# Fitting a helical minibinder to a Roadblock/LC7 domain

A binding site built largely from β-strands poses a chemical problem: polar and nonpolar groups lie side by side, and a binder must cover the greasy ones without leaving the polar ones short of water or partners. The target here, a Roadblock/LC7 domain-containing protein from Paraburkholderia, presents such a site to an 88-residue helical minibinder. All structures and binding effects are computed rather than measured, and may be mistaken.

Target sequence: MTTASDWVNGSQEATPESLRTLVKYLELSLDKGKSVVIMRQETGEFSVSLGDPSDDENPLKRQGTLAAGIASEILAFTRPGANLITSEGETYRFFRSFAQVGQAGAVVFAPS

Starting binder: SNNLSEKELLILYRFFKGHYIWEKAFGENQELVDLLKELVDVYEIIEKILLNGDEKSVSKYTKELIKVAEKLKEKFGIDYYEVIAHLQ

Structure prediction before any mutation:
């Protein structure tokens, strides 16, 4: 089992699409001071939103959708807690946590 | 020490409740599901005790909650002190 903390990057074999996708959303969340929130939809795909699930005053802002395979790889390549990944020469620190949003579970990626 | 504040307990509950819901719906590791459920259940007992004003019983169940959290750390690498520190 491989986590993002075990990920070695810097070659042309490069960051997998899944982690590049996560990094895209992490960059958006950094610009807004928010977190990336991933939730499963009834379609089997996963929604990606920006926000803070604990902030009742500001609803999550939907940003896109992930295919189930991409979402699964993101979870396989990251760990609960502190993470460090390098993508295209840039290092991203984040904390992976979980939250309840309504009656559903969510995975939360908070830039550190 | 083996003591956690009410705020720290709530932080752990929210984290582990979300994790439980996720793993119950999508996970394949029954031991993880069972430990997460146990932690959530113990917190819900603490919550009822606090609502009833029986603060003496809180320490007993806080110790039980910490024992489950230690198993989650040992078996699955989920460090509850790291969770508290980060989500505080």
């Amino acid at each position: 089992m491989t986590t993002a903390s075990d990920w070695v990057n810097g070659s042309q074999e490069a960051t997998p699409e899944s982690l590049r996708t996560l990094v895209k959303y992490l960059e958006l969340s950094l610009d807004k001071g928010k977190s990336v929130v991933i939730m499963r939809q009834e379609t089997g795909e996963f929604s990606v939103s920006l926000g803070d699930p604990s902030d009742d005053e500001n609803p999550l802002k939907r940003q896109g959708t992930l295919a189930a395979g991409i979402a699964s790889e993101i979870l396989a390549f990251t760990r609960p807690g502190a993470n460090l990944i390098t993508s295209e020469g840039e290092t991203y620190r984040f904390f992976r946590s979980f939250a309840q949003v309504g009656q559903a579970g969510a995975v939360v990626f908070a830039p550190s | 020490s083996n003591n956690l504040s009410e705020k720290e307990l709530l932080i752990l509950y929210r984290f582990f409740k979300g994790h439980y819901i996720w793993e119950k719906a999508f996970g394949e590791n029954q031991e993880l599901v069972d430990l997460l459920k146990e932690l959530v259940d113990v917190y819900e007992i603490i919550e009822k005790i606090l609502l009833n004003g029986d603060e003496k019983s809180v320490s007993k169940y806080t110790k039980e909650l910490i024992k489950v959290a230690e198993k989650l750390k040992e078996k699955f690498g989920i460090d509850y002190y790291e969770v508290i520190a980060h989500l505080q």

In the starting model, binder helix 1 lies against the target's strands, while helix 4 meets the target's Phe95. Each mutant is made from the best design so far and compared with it.

## The center of helix 1

Changing isoleucine 21 to tyrosine, tryptophan 22 to serine and phenylalanine 26 to glutamine is predicted to render the binder far less potent at binding the target. Originally, Ile21 rests on the target's Gln100, Ala104 and Gly105, Phe26 on its Arg40, and Trp22 in a hydrophobic patch that includes its Phe46, Leu75, Phe98 and Val107. The mutant cannot be placed reliably. Losing the large indole ring is a plausible cause, but the substitutions cannot be separated, and none is kept.

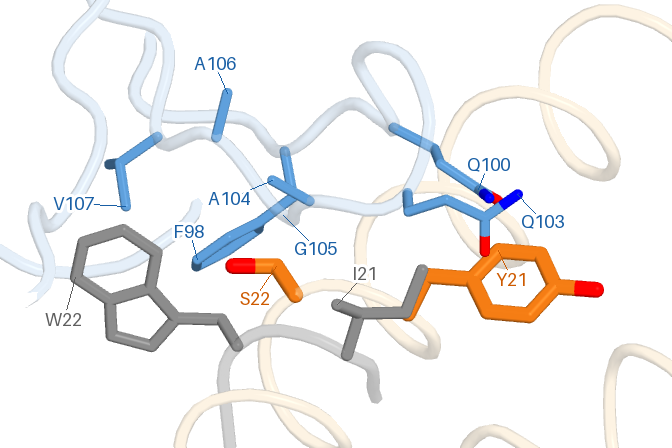
Tryptophan 22 to serine and isoleucine 21 to tyrosine, with old side chains gray, new ones orange, and target residues including Phe98, Gln100 and Val107 blue. Each close-up shows one of several predicted models, with close polar atoms joined by dashes; the text goes by what most predictions agree on, which may be fewer bonds.

As a variant of the starting design, the tryptophan 22 to phenylalanine mutant is a stronger predicted binder. The smaller ring keeps the same target partners except Ala106, and may fit more comfortably among them. Elsewhere, binder Glu82 gains a salt bridge to target Arg79 and a hydrogen bond to the backbone of target Ala82, while binder Lys17 leaves target Gln100. Phe22 is carried forward.

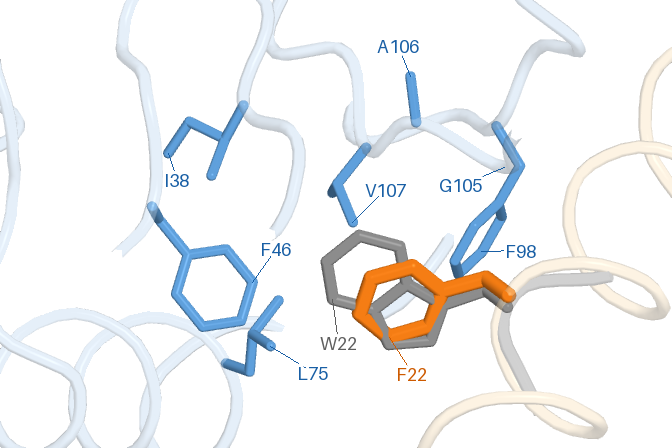
Tryptophan 22 to phenylalanine, among target Ile38, Phe46, Leu75, Phe98 and Val107.

When isoleucine 21 to leucine is introduced, the modelled complex is much tighter. Leu21 keeps target Gln100 and Ala104 but gives up Gly105, and binder Lys17 returns to Gln100. Leucine branches farther from the backbone than isoleucine and generally suits a helix better, which may explain more than the contacts do. Leu21 is retained.

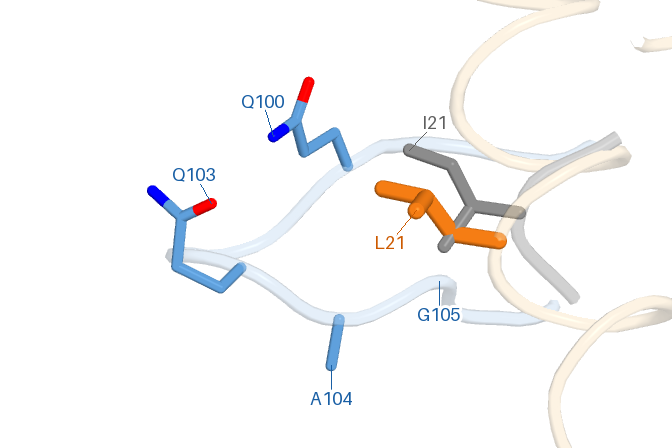
Isoleucine 21 to leucine, beside target Gln100, Gln103, Ala104 and Gly105.

## Along the target strand from Phe95 to Gln100

With phenylalanine 15 to histidine, leucine 21 to isoleucine and glutamate 82 to proline, predicted binding weakens greatly. His15 adds a hydrogen bond to the backbone of target Phe98, and Ile21 regains target Gly105. Pro82 loses both of glutamate's polar links and only grazes target Phe95. Proline may also distort helix 4, and Ile21 reverses an earlier gain, so several causes are possible.

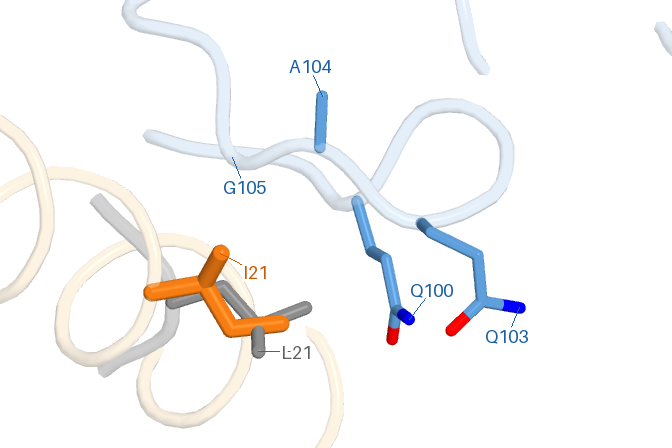
Leucine 21 to isoleucine, beside target Gln100, Ala104 and Gly105.

As a result of changing lysine 17 to leucine in helix 1, predicted affinity decreases sharply. Both side chains touch target Gln100, but lysine's flexible, charged end probably suits that polar neighbor better. Farther along, binder Phe26 loses target Arg40, while the backbone of binder Ala25 gains a hydrogen bond to it. Lys17 stays.

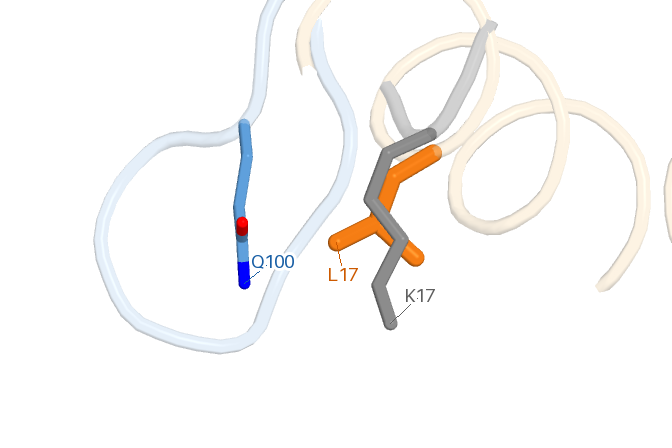
Lysine 17 to leucine, next to target Gln100.

A mutant combining lysine 17 to asparagine, leucine 21 to histidine and glycine 77 to lysine is compared with the best design so far, and its computed binding is judged far worse. Previously, Lys17 and Leu21 both meet target Gln100, and Gly77, in a binder loop, brushes target Arg79. The mutant has no dependable docked structure, so contacts cannot assign the blame.

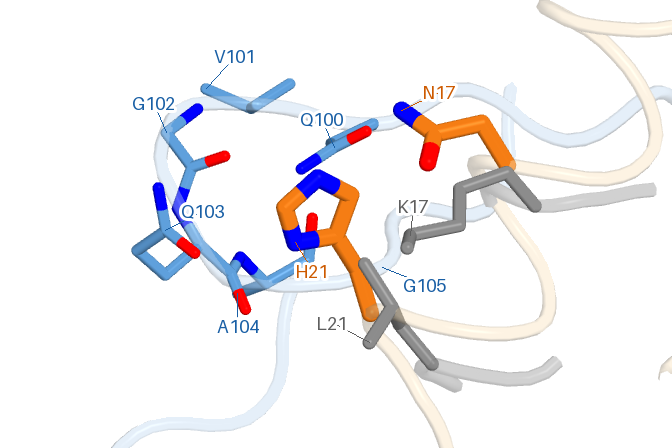
Leucine 21 to histidine and lysine 17 to asparagine, laid onto the earlier design's pose near target Gln100 through Gly105.

On its own, phenylalanine 15 to histidine is predicted to render the binder less potent. This helix 1 position still lies against target Ser97 and Phe98 and now hydrogen-bonds to the latter's backbone. However, binder Lys17 and Ile78 lose their respective contacts with target Gln100 and Pro80. The new bond may not repay these losses and the cost of stripping water from histidine, and the mutant is set aside.

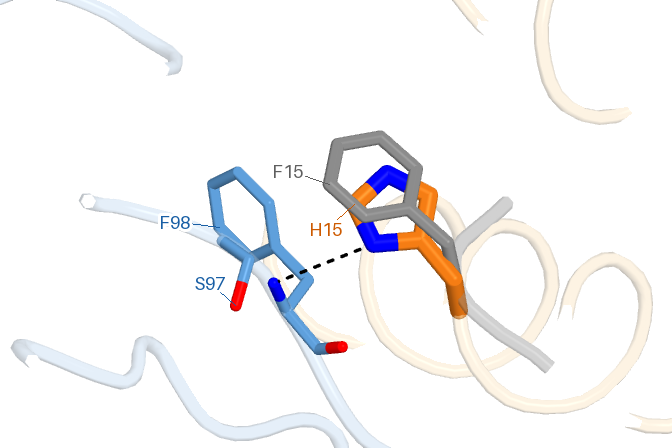
Phenylalanine 15 to histidine, beside target Ser97 and Phe98.

As a variant of the best design so far, the mutant with histidine 19 to leucine, phenylalanine 26 to lysine and leucine 51 to lysine is a much weaker predicted binder. Leu19 preserves histidine's contact with target Phe98, but Lys26 finds no lasting partner, and binder Glu82 loses both polar links. Position 51, in helix 2, makes no stable target contact in either form, so any effect there may act through the binder's fold.

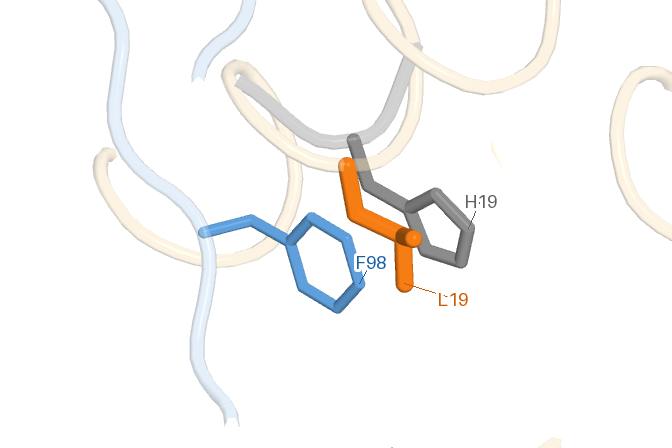
Histidine 19 to leucine, against target Phe98.

When histidine 19 to phenylalanine is introduced, the modelled complex is weaker. Either ring sits against target Phe98, and the contacts do not explain the difference. His19 remains.

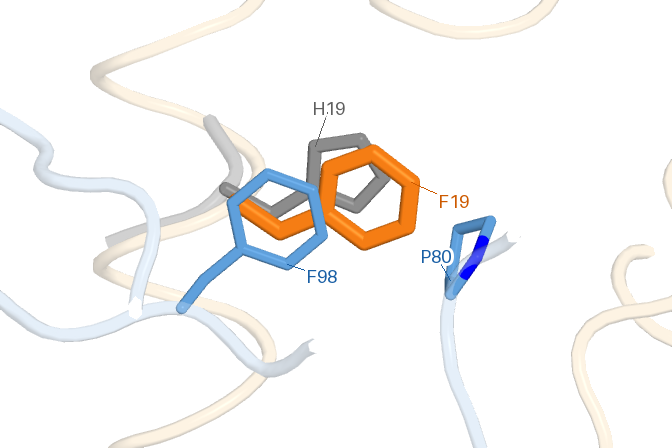
Histidine 19 to phenylalanine, with target Pro80 and Phe98.

With phenylalanine 15 to valine, predicted binding weakens greatly. Valine loses target Ser97 and scarcely reaches Phe98, suggesting that it is too short to replace a ring. Binder Phe26 and Ile78 also lose their packing, and Glu82 its salt bridge, although the Ala25 backbone gains a hydrogen bond to target Arg40.

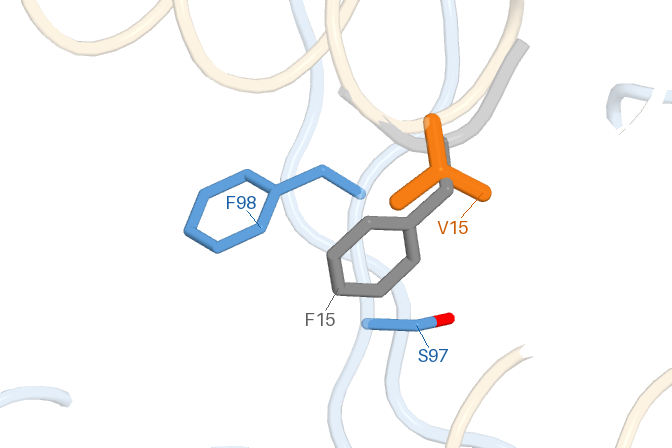
Phenylalanine 15 to valine, beside target Ser97 and Phe98.

As a result of changing glutamate 82 to histidine, expected affinity falls steeply. From helix 4, glutamate pairs with target Arg79, hydrogen-bonds to the Ala82 backbone and rests against Gly81 and Phe95. No trustworthy arrangement emerges for the mutant. A mostly neutral ring probably cannot reproduce the carboxylate's interactions.

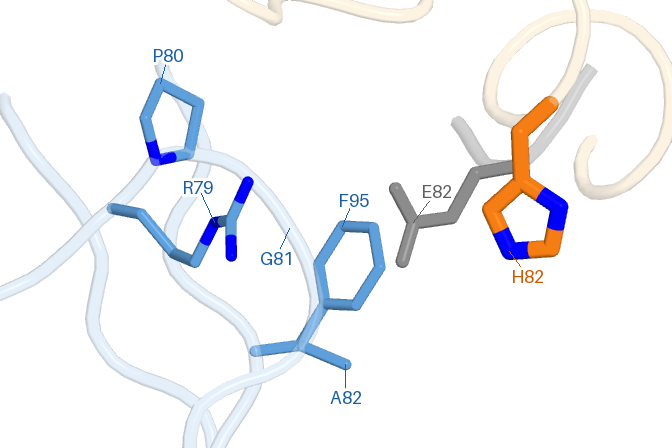
Glutamate 82 to histidine, with target Arg79 through Ala82 and Phe95.

The histidine 19 to lysine mutant is weighed against the best design so far, and its predicted binding is judged far worse. Histidine lies on target Phe98, whereas the lysine mutant cannot be positioned with confidence. Since phenylalanine also falls short, this position may favor a compact, polar ring.

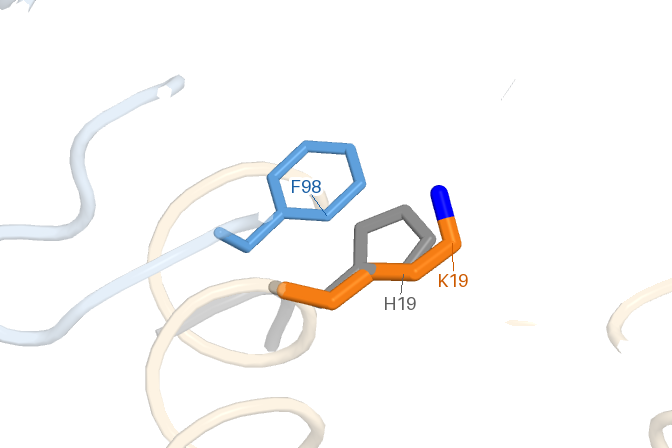
Histidine 19 to lysine, near target Phe98.

## The rim of the interface

Together, phenylalanine 15 to histidine, phenylalanine 26 to lysine and leucine 87 to phenylalanine are predicted to render the binder more potent. His15 again bonds to the backbone of target Phe98. Lys26 trades packing against target Arg40 for glancing contacts with Arg40, Phe46 and Leu75. In helix 4, Phe87 reaches target Ser97, where leucine has no lasting contact. Because His15 alone is unfavorable, the gain presumably depends on one or both companions, but neither is tested alone. All three are carried forward.

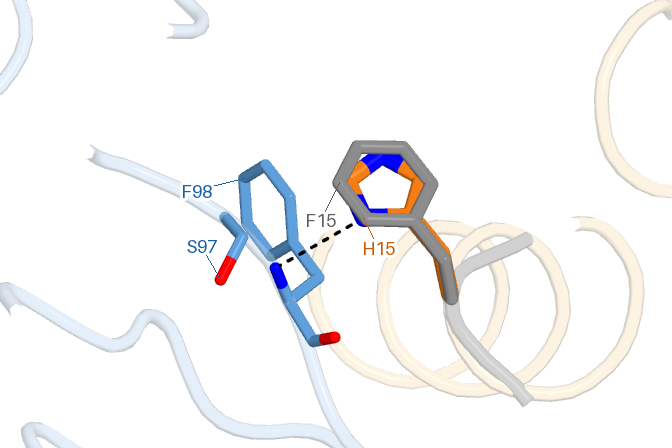
Phenylalanine 15 to histidine, with target Ser97 and Phe98.

As a variant of this new design, the phenylalanine 76 to tyrosine mutant is a stronger predicted binder. Phe76, in helix 3, has no stable target contact, and tyrosine just brushes target Pro80. So faint a contact explains little, though the hydroxyl may suit a partly exposed position. Tyr76 is kept.

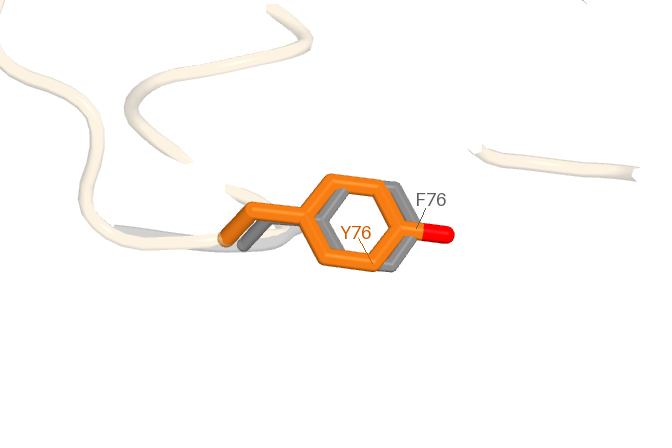
Phenylalanine 76 to tyrosine, with no target residue near enough to be drawn.

## The helix 1 face over target Phe98

When phenylalanine 22 to valine is introduced, the computed complex is weaker. Valine retains target Phe98 and Gly105 through Val107 but no longer reaches Phe46 or Leu75, and binder Ile78 loses target Pro80. Binder Lys17 and Leu21 gain contacts with target Gln100 and Gly105, respectively, apparently too little to compensate. Phe22 stays.

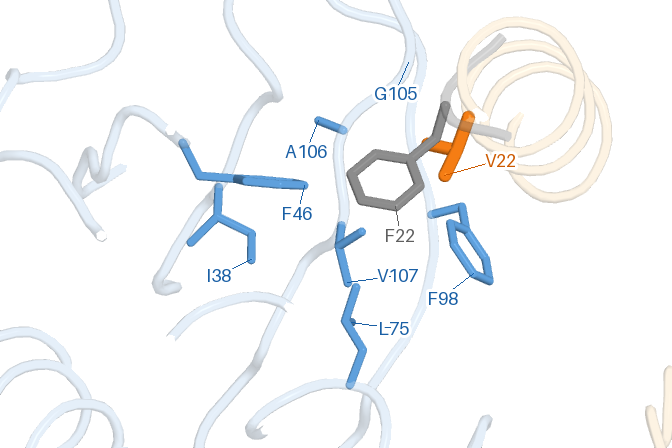
Phenylalanine 22 to valine, among target Ile38, Phe46, Leu75, Phe98 and Val107.

With glycine 18 to methionine, histidine 19 to methionine and lysine 26 to asparagine, predicted binding weakens greatly. Beforehand, Gly18 skims target Phe98 through Gln100, Gly105 and Ala106, His19 meets target Phe98, and Lys26 rests on target Phe46. The mutant yields no reliable complex. Methionine may crowd the close approach that glycine allows, although the other substitutions could also be responsible.

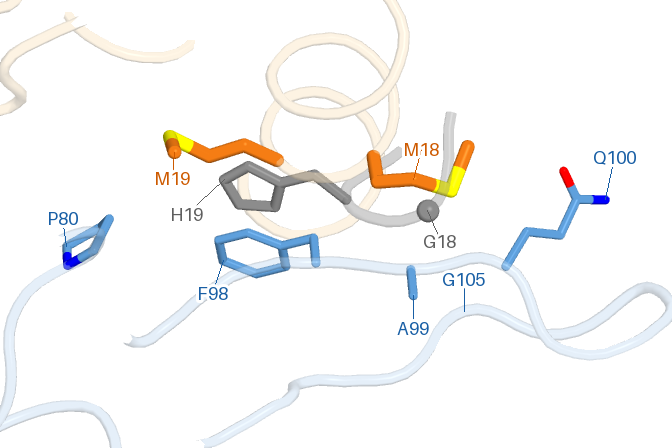
Glycine 18 to methionine and histidine 19 to methionine, near target Pro80, Phe98, Ala99, Gln100 and Gly105.

## The interface as a whole

The best design overall carries His15, Leu21, Phe22, Lys26, Tyr76 and Phe87, and is predicted to bind far better than the starting design.

Final binder: SNNLSEKELLILYRHFKGHYLFEKAKGENQELVDLLKELVDVYEIIEKILLNGDEKSVSKYTKELIKVAEKLKEKYGIDYYEVIAHFQ

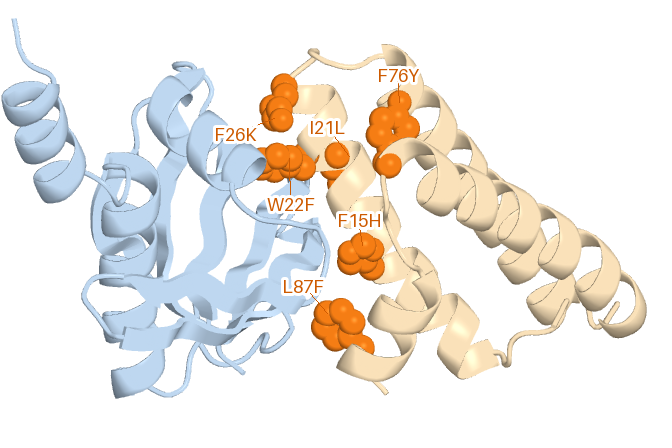
The final complex, with the target pale blue, the binder pale orange, and side chains that differ from the start as orange spheres.

The predictions favor a hydrophobic center on binder helix 1. At position 22, phenylalanine spans the target's Phe46, Leu75, Phe98 and Val107 and outperforms both tryptophan and valine. At 21, leucine is preferred to isoleucine against target Gln100 and Ala104. Beside target Phe98, the models favor histidine at 19 and a ring at 15, where histidine appears in an improved design only alongside Lys26 and Phe87.

Around this center, they favor Glu82 facing the target's Ala82 backbone and Phe95, although its salt bridge is absent from the final model. They also prefer lysine to leucine at 17 and tyrosine to phenylalanine at 76. They advise against valine at 15 or 22, lysine or phenylalanine at 19, and histidine at 82. Bulk at 18 and proline at 82 also look risky, though that evidence comes only from combined substitutions.